# Mutating a minibinder against an Ltp-like lipoprotein

The target is a putative host cell surface-exposed lipoprotein with an Ltp-like HTH region, from Actinomycetes.

Target sequence: MKKKHFAVLATTGLLAIGGVAATRAQAAPFEAGPPSFSPVGQQPLSPASQQSAVRKAQEYLDTEAFSRLGLINQLVNFEHFSTDDATYAVDSLNVDWNQQAAKKAKEYLDMEGFSHDGLITQLVSFEKFTPAQAAYGVNAVGL

Starting binder sequence: SRITREIADIIKEIIETAEEADEELIDDEFLRQLGLTIKLFEKAVERGSLKALKIIKRMAPVLLYIARQKKKASQ

Backbone model:
Amino acid sequence: MKKKHFAVLATTGLLAIGGVAATRAQAAPFEAGPPSFSPVGQQPLSPASQQSAVRKAQEYLDTEAFSRLGLINQLVNFEHFSTDDATYAVDSLNVDWNQQAAKKAKEYLDMEGFSHDGLITQLVSFEKFTPAQAAYGVNAVGL
Amino acid sequence: SRITREIADIIKEIIETAEEADEELIDDEFLRQLGLTIKLFEKAVERGSLKALKIIKRMAPVLLYIARQKKKASQ
Repeated sequence: MKKKHFAVLATTGLLAIGGVAATRAQAAPFEAGPPSFSPVGQQPLSPASQQSAVRKAQEYLDTEAFSRLGLINQLVNFEHFSTDDATYAVDSLNVDWNQQAAKKAKEYLDMEGFSHDGLITQLVSFEKFTPAQAAYGVNAVGL
Repeated sequence: SRITREIADIIKEIIETAEEADEELIDDEFLRQLGLTIKLFEKAVERGSLKALKIIKRMAPVLLYIARQKKKASQ
């Protein structure tokens, strides 16, 4: 069942990107990102590593809305902070997660039509808001 | 543009990575996100939508990470 849905999406996606990506479909060098120069080591919690995580968390919040878990995951998976440092940083900022959910809901509605339940699903399942935060956000944008 | 090309490459990699994962791990939520990502990419390209581009700049790498976790779980 999901095989047919995935096959349709894969075909649609490859057609959609074909005009942009196809200029180098063969033998295009894959750009390896620069190697990470950050050491991959467990660090105990320290004031410096915590302050770095706080600064990065604030930079993300200055540019877009996040759920608590979404922001922690962003710091861990893409900035390579430890889970402890990322959790400390996000919790230290005293973010109003309901307002984040409202901002994210508005961002989605500005770009795409959603049913009430569809937008709640997007906020919970992908963005990792709690169901209560998602309900708040969707209600705040009048959906 | 360079950012649009990077996102197109990420979407291609999402699809290729998901093709290698066990099919039971490719759930309805993943498919819904992939569909939304492709739709917003079309809006970014066809309409020059900077708002769509902003959303998929974060959404696409997150979905690639998810696809890679599903492939890893298949091994």

All structures here, and the effects of every mutation, are inferred by computation rather than measured.

## 1. E42Q

E42, in the binder's second helix, rests against target A16. What happens to binding in the E42Q candidate?

It is predicted to stay about the same, so the starting design remains the parent. Q42 still touches A16, and binder L40 gains contact with target M111. Glutamine is close to glutamate in size but neutral, which suggests that the charge matters little here.

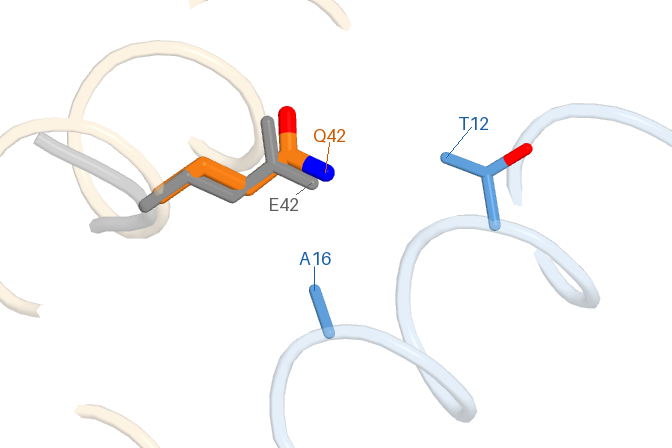
E42Q is shown with the old side chain in gray, the new one in orange, and target T12 and A16 in blue. In every panel, a dashed line is a polar contact in that particular model; the discussion ignores those that don't recur across predictions.

## 2. L34F

Binder L34, also in helix 2, lies against target F6 and L9. How would you characterise the outcome of L34F?

Predicted binding is impaired, and the parent stays. F34 keeps both partners and adds target A10, while binder K54 forms a salt bridge with target E107. However, binder A8 leaves target V20 and binder I15 leaves target G13, so the larger ring may nudge helix 1 out of place.

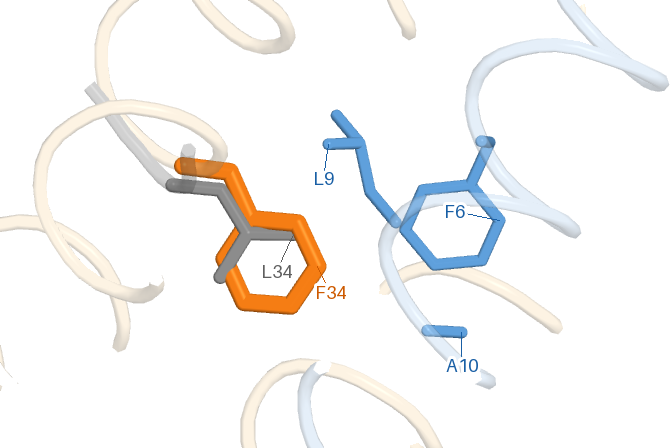
L34F is shown with target F6, L9 and A10.

## 3. R32T

R32 in binder helix 2 hydrogen-bonds to target Q122. What is the expected effect of R32T?

It is expected to diminish binding and is dropped. T32 has no lasting contact with the target, probably because threonine is too short to reach Q122. A new salt bridge from binder K54 to target E107 does not compensate.

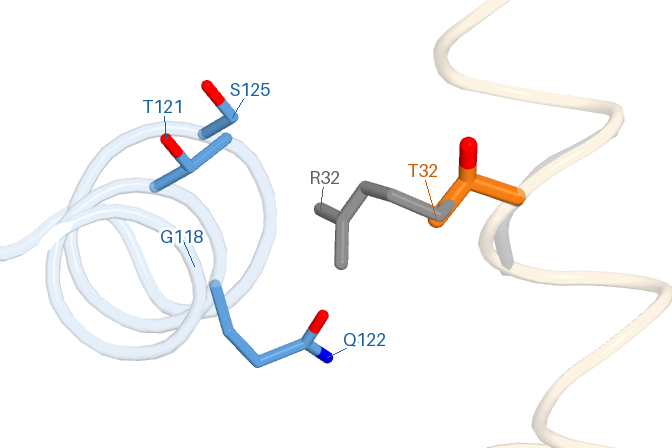
R32T is shown with target T121, Q122 and S125.

## 4. E23I

E23, in the loop between binder helices 1 and 2, leans on target K3 and forms a salt bridge with it. What happens to binding with E23I?

Predicted binding goes up, and this candidate becomes the parent. I23 gives up the salt bridge and touches target K2. Binder L36 gains target F114 and Q122, and binder L40 gains target Y108, although helix 1 loses some contacts with target G13 and I17. Isoleucine can pack against a lysine's hydrocarbon stem, but the benefit may also come from better seating of helix 2.

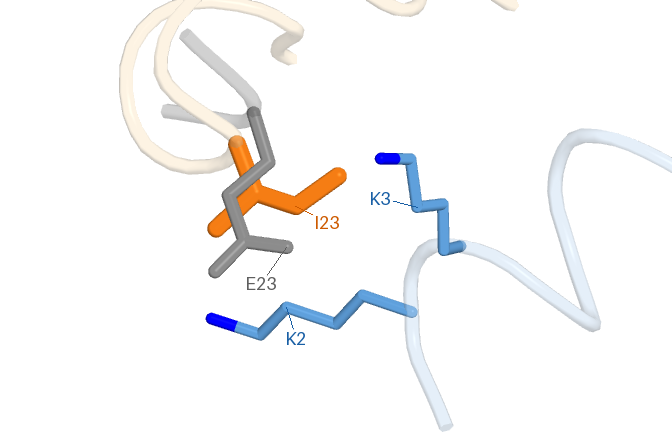
E23I is shown with target K2 and K3.

## 5. L40I

In the new parent, L40 of helix 2 nestles among target Y108, M111 and E112. How does binding fare with L40I?

It is predicted to be severely impaired, and the mutation is discarded. The candidate cannot be placed reliably on the target, so its contacts are unknown. Isoleucine matches leucine in size but branches nearer the backbone, a shape that may fit this site poorly.

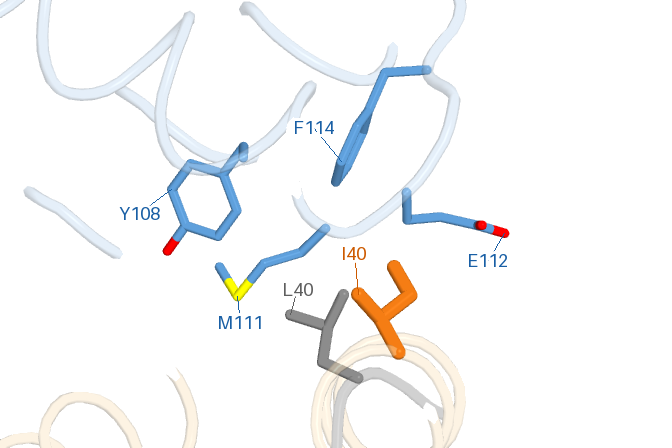
L40I is laid onto the parent's pose beside target Y108, M111, E112 and F114.

## 6. K12L

K12, in the parent's first helix, touches target A25. What effect should K12L have?

It is expected to diminish binding greatly, so K12 stays. L12 finds no steady partner and the binder shifts. Its I55 gains target M111, but its A18 and E19 leave target F6 and its I23 leaves target K2. A hydrophobic side chain here may favor a different, poorer placement.

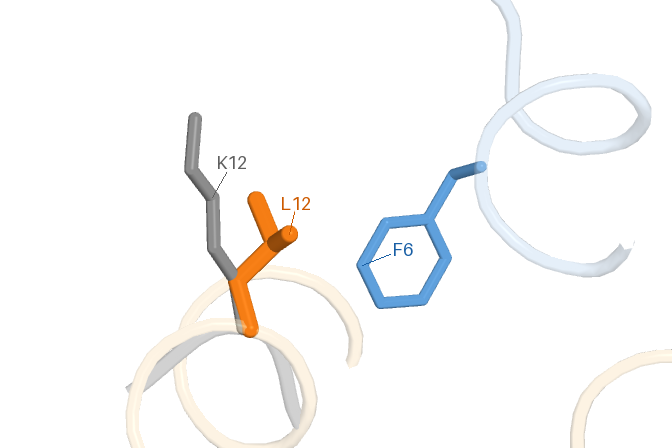
K12L is shown with target F6, with the parent laid onto the candidate's pose.

## 7. L40A

Binder L40 contacts target Y108, M111 and E112 from helix 2. Which way does binding go with L40A?

Predicted binding falls steeply, with no dependable bound arrangement, and the parent is kept. Alanine probably leaves empty the space that leucine fills. Together with L40I, this suggests that the site needs both leucine's bulk and its shape.

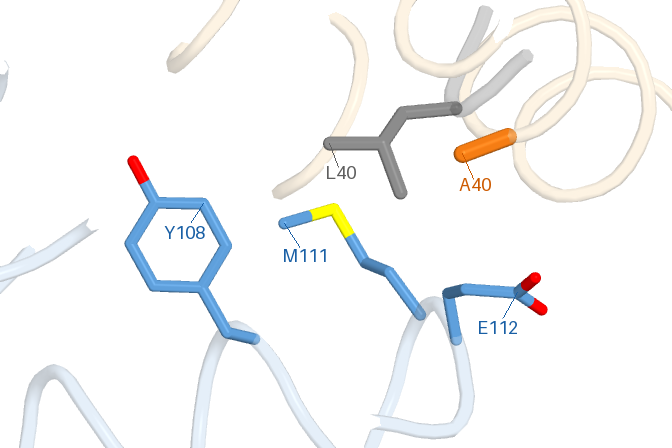
L40A is laid onto the parent's pose beside target Y108, M111 and E112.

## 8. E42A

In the current parent, E42 only grazes target T12, G13, A16 and I17. How would you describe binding after E42A?

Modelled binding is badly impaired, the binder's position becomes uncertain, and E42 is retained. Such light contacts do not explain so large a loss. Since glutamine is tolerated in the starting design, length or polarity may matter more than charge.

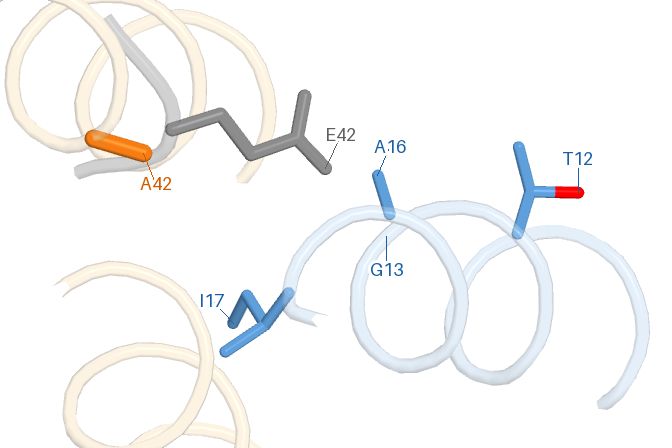
E42A is overlaid on the parent's pose with target T12, G13, A16 and I17.

## 9. Q33L

Q33 in binder helix 2 hydrogen-bonds to target Q122 and lies against target F126. What do you expect from Q33L?

It is predicted to weaken binding sharply and is set aside. L33 still touches F126, but its side chain cannot hydrogen-bond. The binder moves: helix 1 gains contacts with target I17 and A21, while binder L40 loses target Y108 and E112 and binder R47 loses its bond to the target backbone. The glutamine's hydrogen bond may hold helix 2 in register.

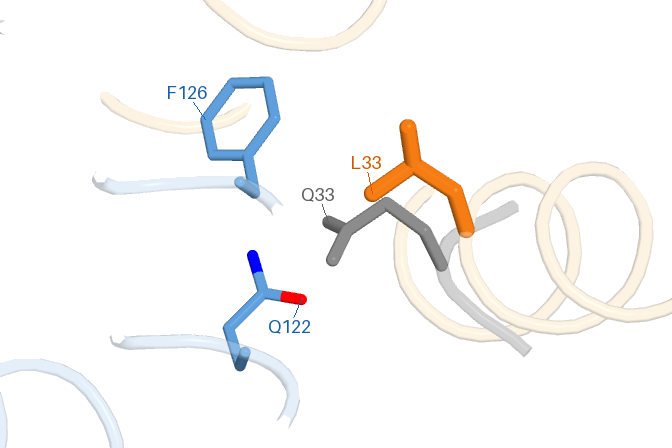
Q33L is shown with target Q122 and F126.

## 10. I15L

I15 in binder helix 1 sits against target F6 and A10. What happens to binding in the I15L candidate?

Computed binding drops a long way, leaving the parent in place. L15 touches target A10, G13 and L14 in an altered pose. Binder I11 and K12 gain target I17, but binder L36 loses target Q122 and binder L40 loses target Y108 and E112. Moving the side-chain branch seems to reposition helix 1 at the expense of helix 2.

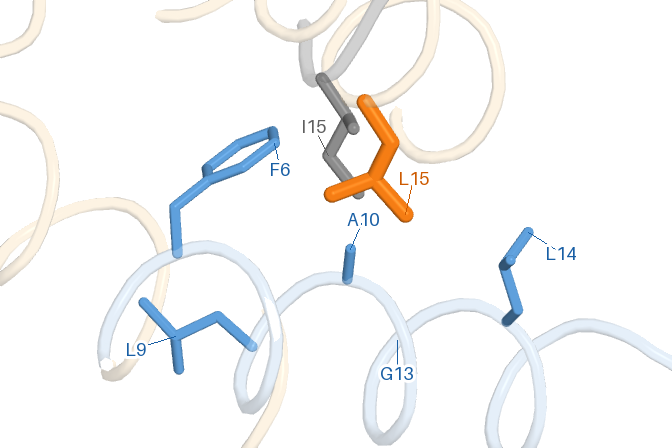
I15L is shown with target F6, L9, A10, G13 and L14.

## 11. E19N

E19, late in binder helix 1, rests on target F6. How would you characterise the outcome of E19N?

Predicted binding is strongly impaired, no trustworthy pose emerges, and the mutation is dropped. Asparagine is shorter, uncharged and less suited to a helix, so it may lose the contact with F6 or unsettle the helix itself.

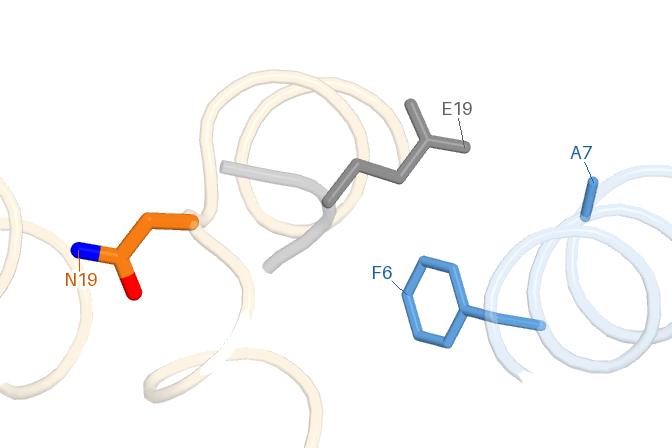
E19N is laid onto the parent's pose beside target F6 and A7.

## 12. L31M

L31, early in the parent's second helix, touches target F6. What is the expected effect of L31M?

It is expected to diminish binding greatly, and L31 stays. M31 reaches target H5 and L9 as well as F6, but the binder settles differently, taking its L36 off target F114 and Q122 and its L40 off target Y108. The longer, flexible side chain may gain local contacts at the cost of more useful ones farther along the helix.

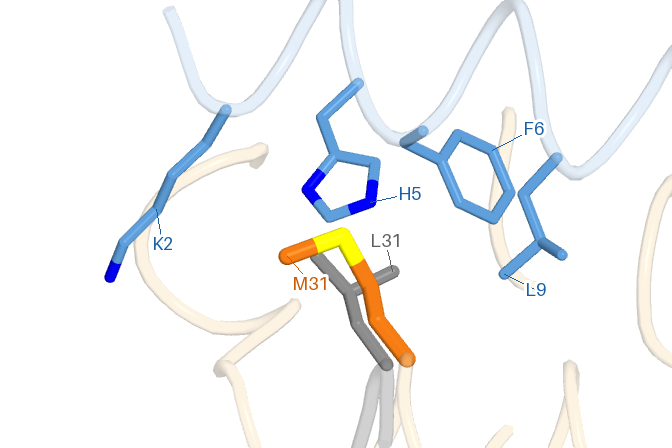
L31M is shown with target K2, H5, F6 and L9.

## 13. I38H

I38 in binder helix 2 lies over target G13. What becomes of binding with I38H?

It is predicted to fall sharply, so the parent stands. No bound arrangement is reliable enough to interpret. Glycine leaves a shallow hollow on the target helix, which probably suits an aliphatic side chain better than a polar ring.

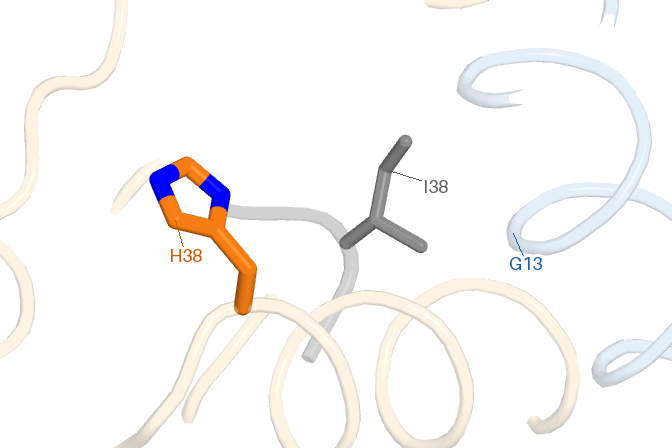
I38H is overlaid on the parent's pose beside target G13.

## 14. R47N

R47, late in binder helix 2, hydrogen-bonds to the backbone of target M111. How does binding fare with R47N?

Modelled binding is severely impaired, and the candidate is discarded. N47 makes no steady target contact, presumably for lack of reach. Helix 1 gains contacts with target G13 and I17, but binder L36 loses target Q122 and binder L40 loses target Y108 and E112. Arginine may tether this end of helix 2.

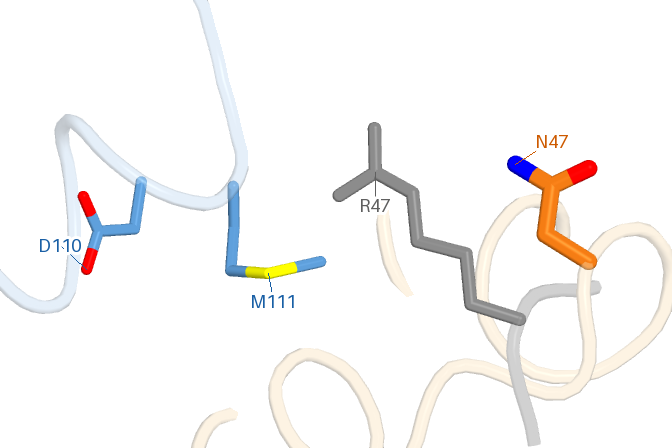
R47N is shown with target D110 and M111.

## 15. V62T

V62 in binder helix 3 contacts the rings of target F78 and F126. What effect should V62T have?

It is expected to diminish binding and is not carried forward. T62 keeps only F126. The pose changes, adding helix 1 contacts but separating binder I23 from target K2 and binder L36 from target F114 and Q122. Threonine resembles valine in shape, so the likely problem is a hydroxyl in a nonpolar site.

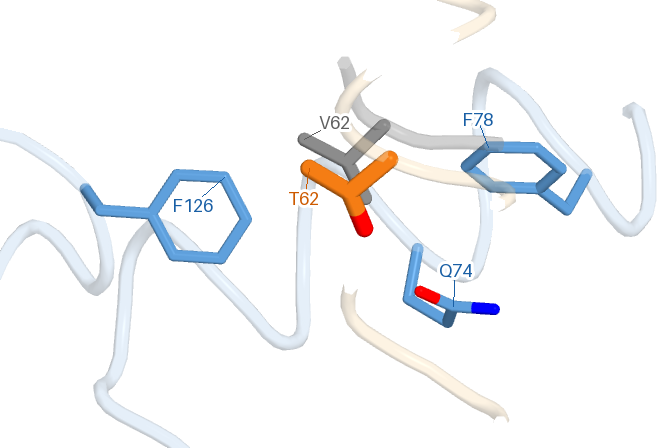
V62T is shown with target Q74, F78 and F126.

## 16. K12F

Binder K12 touches target A25 from helix 1. What happens to binding with K12F?

Predicted binding goes down steeply, and lysine is retained. F12 meets target L14 and A21 in a shifted pose. New contacts appear elsewhere, including binder I10 with target F30, but binder L36 loses target F114 and Q122 and binder L40 loses target Y108. As with K12L, a hydrophobic replacement seems to draw the binder out of position.

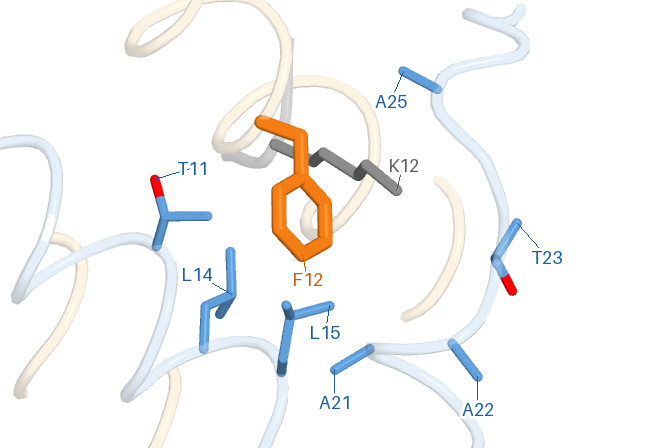
K12F is shown with target residues including L14, A21 and A25.

## 17. E13P

E13 lies within binder helix 1 and has no steady contact with the target. How would you describe binding after E13P?

It is predicted to be heavily impaired, with the binder's placement unresolved, so the parent stays. Proline lacks the backbone amide hydrogen that a helix needs, and probably distorts the segment carrying binder I15 and E19.

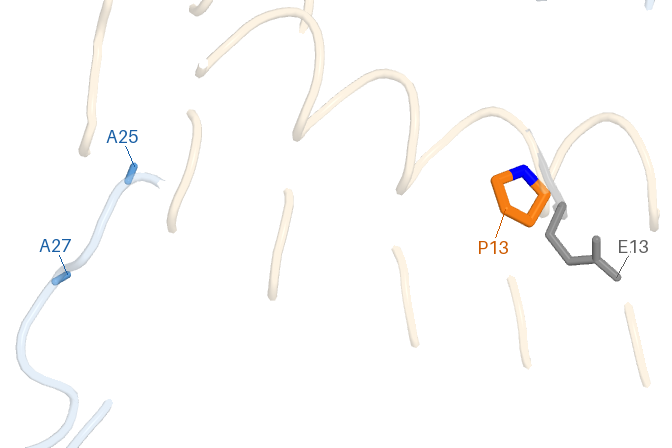
E13P is laid onto the parent's pose beside target A25 and A27.

## 18. P61K

P61 in binder helix 3 rests against target F78. What is the expected effect of P61K?

It is expected to enhance binding, and E23I+P61K becomes the parent. K61 only brushes F78. Binder T4, I11 and I15 gain target V20, I17 and G13, respectively, while binder I23 loses target K2. The lysine's own contacts do not explain the gain; removing a proline may let helix 3 form more regularly.

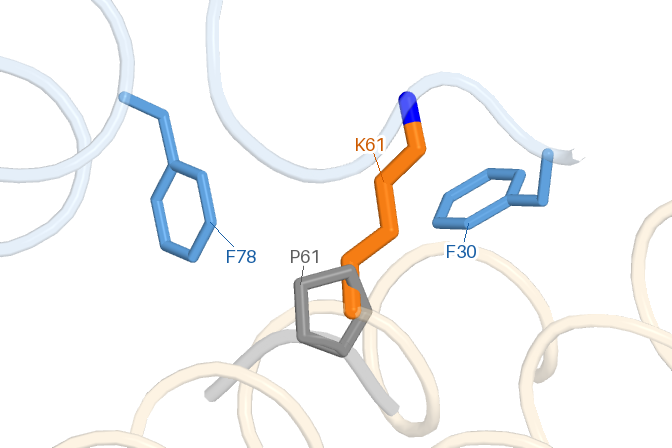
P61K is shown with target F30 and F78.

## 19. R68K

R68, farther along binder helix 3, has no lasting target contact. What happens to binding with R68K?

Predicted binding stays about level, and the parent is unchanged. K68 also lacks a steady partner, and binder T4 loses target V20. Exchanging positive residues at a position that does not engage the target plausibly matters little.

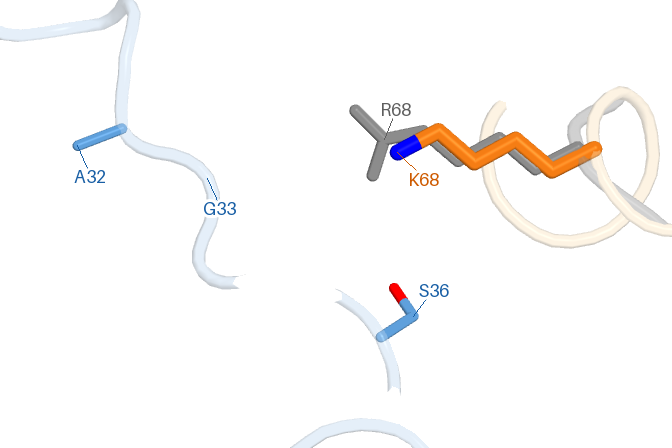
R68K is shown with target A32, G33 and S36.

## What this target wants from a binder

The best design overall is E23I+P61K, which is predicted to bind far better than the starting design and has a confidently modelled interface.

Final binder sequence: SRITREIADIIKEIIETAEEADIELIDDEFLRQLGLTIKLFEKAVERGSLKALKIIKRMAKVLLYIARQKKKASQ

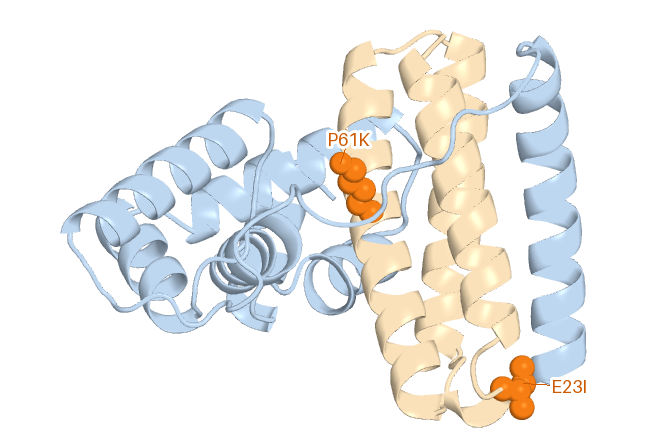
The final complex is shown with the target in pale blue, the binder in pale orange, and the E23I and P61K side chains as orange spheres.

The predictions favor a firmly seated helix 2. Binder L40 fits among target Y108, M111 and E112, and binder L36 meets target F114 and Q122. Many weaker candidates lose some of these contacts even while gaining others. Long polar side chains flank this patch: binder R32 and Q33 hydrogen-bond to target Q122, and binder R47 to the backbone of target M111. Salt bridges from binder K39 and K43 to target E112, and from binder R58 to target E64 and E127, are present but untested.

Along the target's N-terminal helix, the predictions favor particular aliphatic shapes at binder I15, L31, L34 and I38, together with lysine at 12, glutamate at 19 and isoleucine at 23. Binder position 42 appears to want a long polar side chain. In helix 3, they favor nonpolar V62 against target F78 and F126 and lysine over proline at 61, while 68 accepts arginine or lysine.

The changes they disfavor are prolines within helices, shortened hydrogen-bonding side chains, polar groups at nonpolar contacts and hydrophobic replacements for binder K12. Even exchanging leucine and isoleucine can carry a large predicted cost, so a mutation is best judged by how the whole binder sits afterward.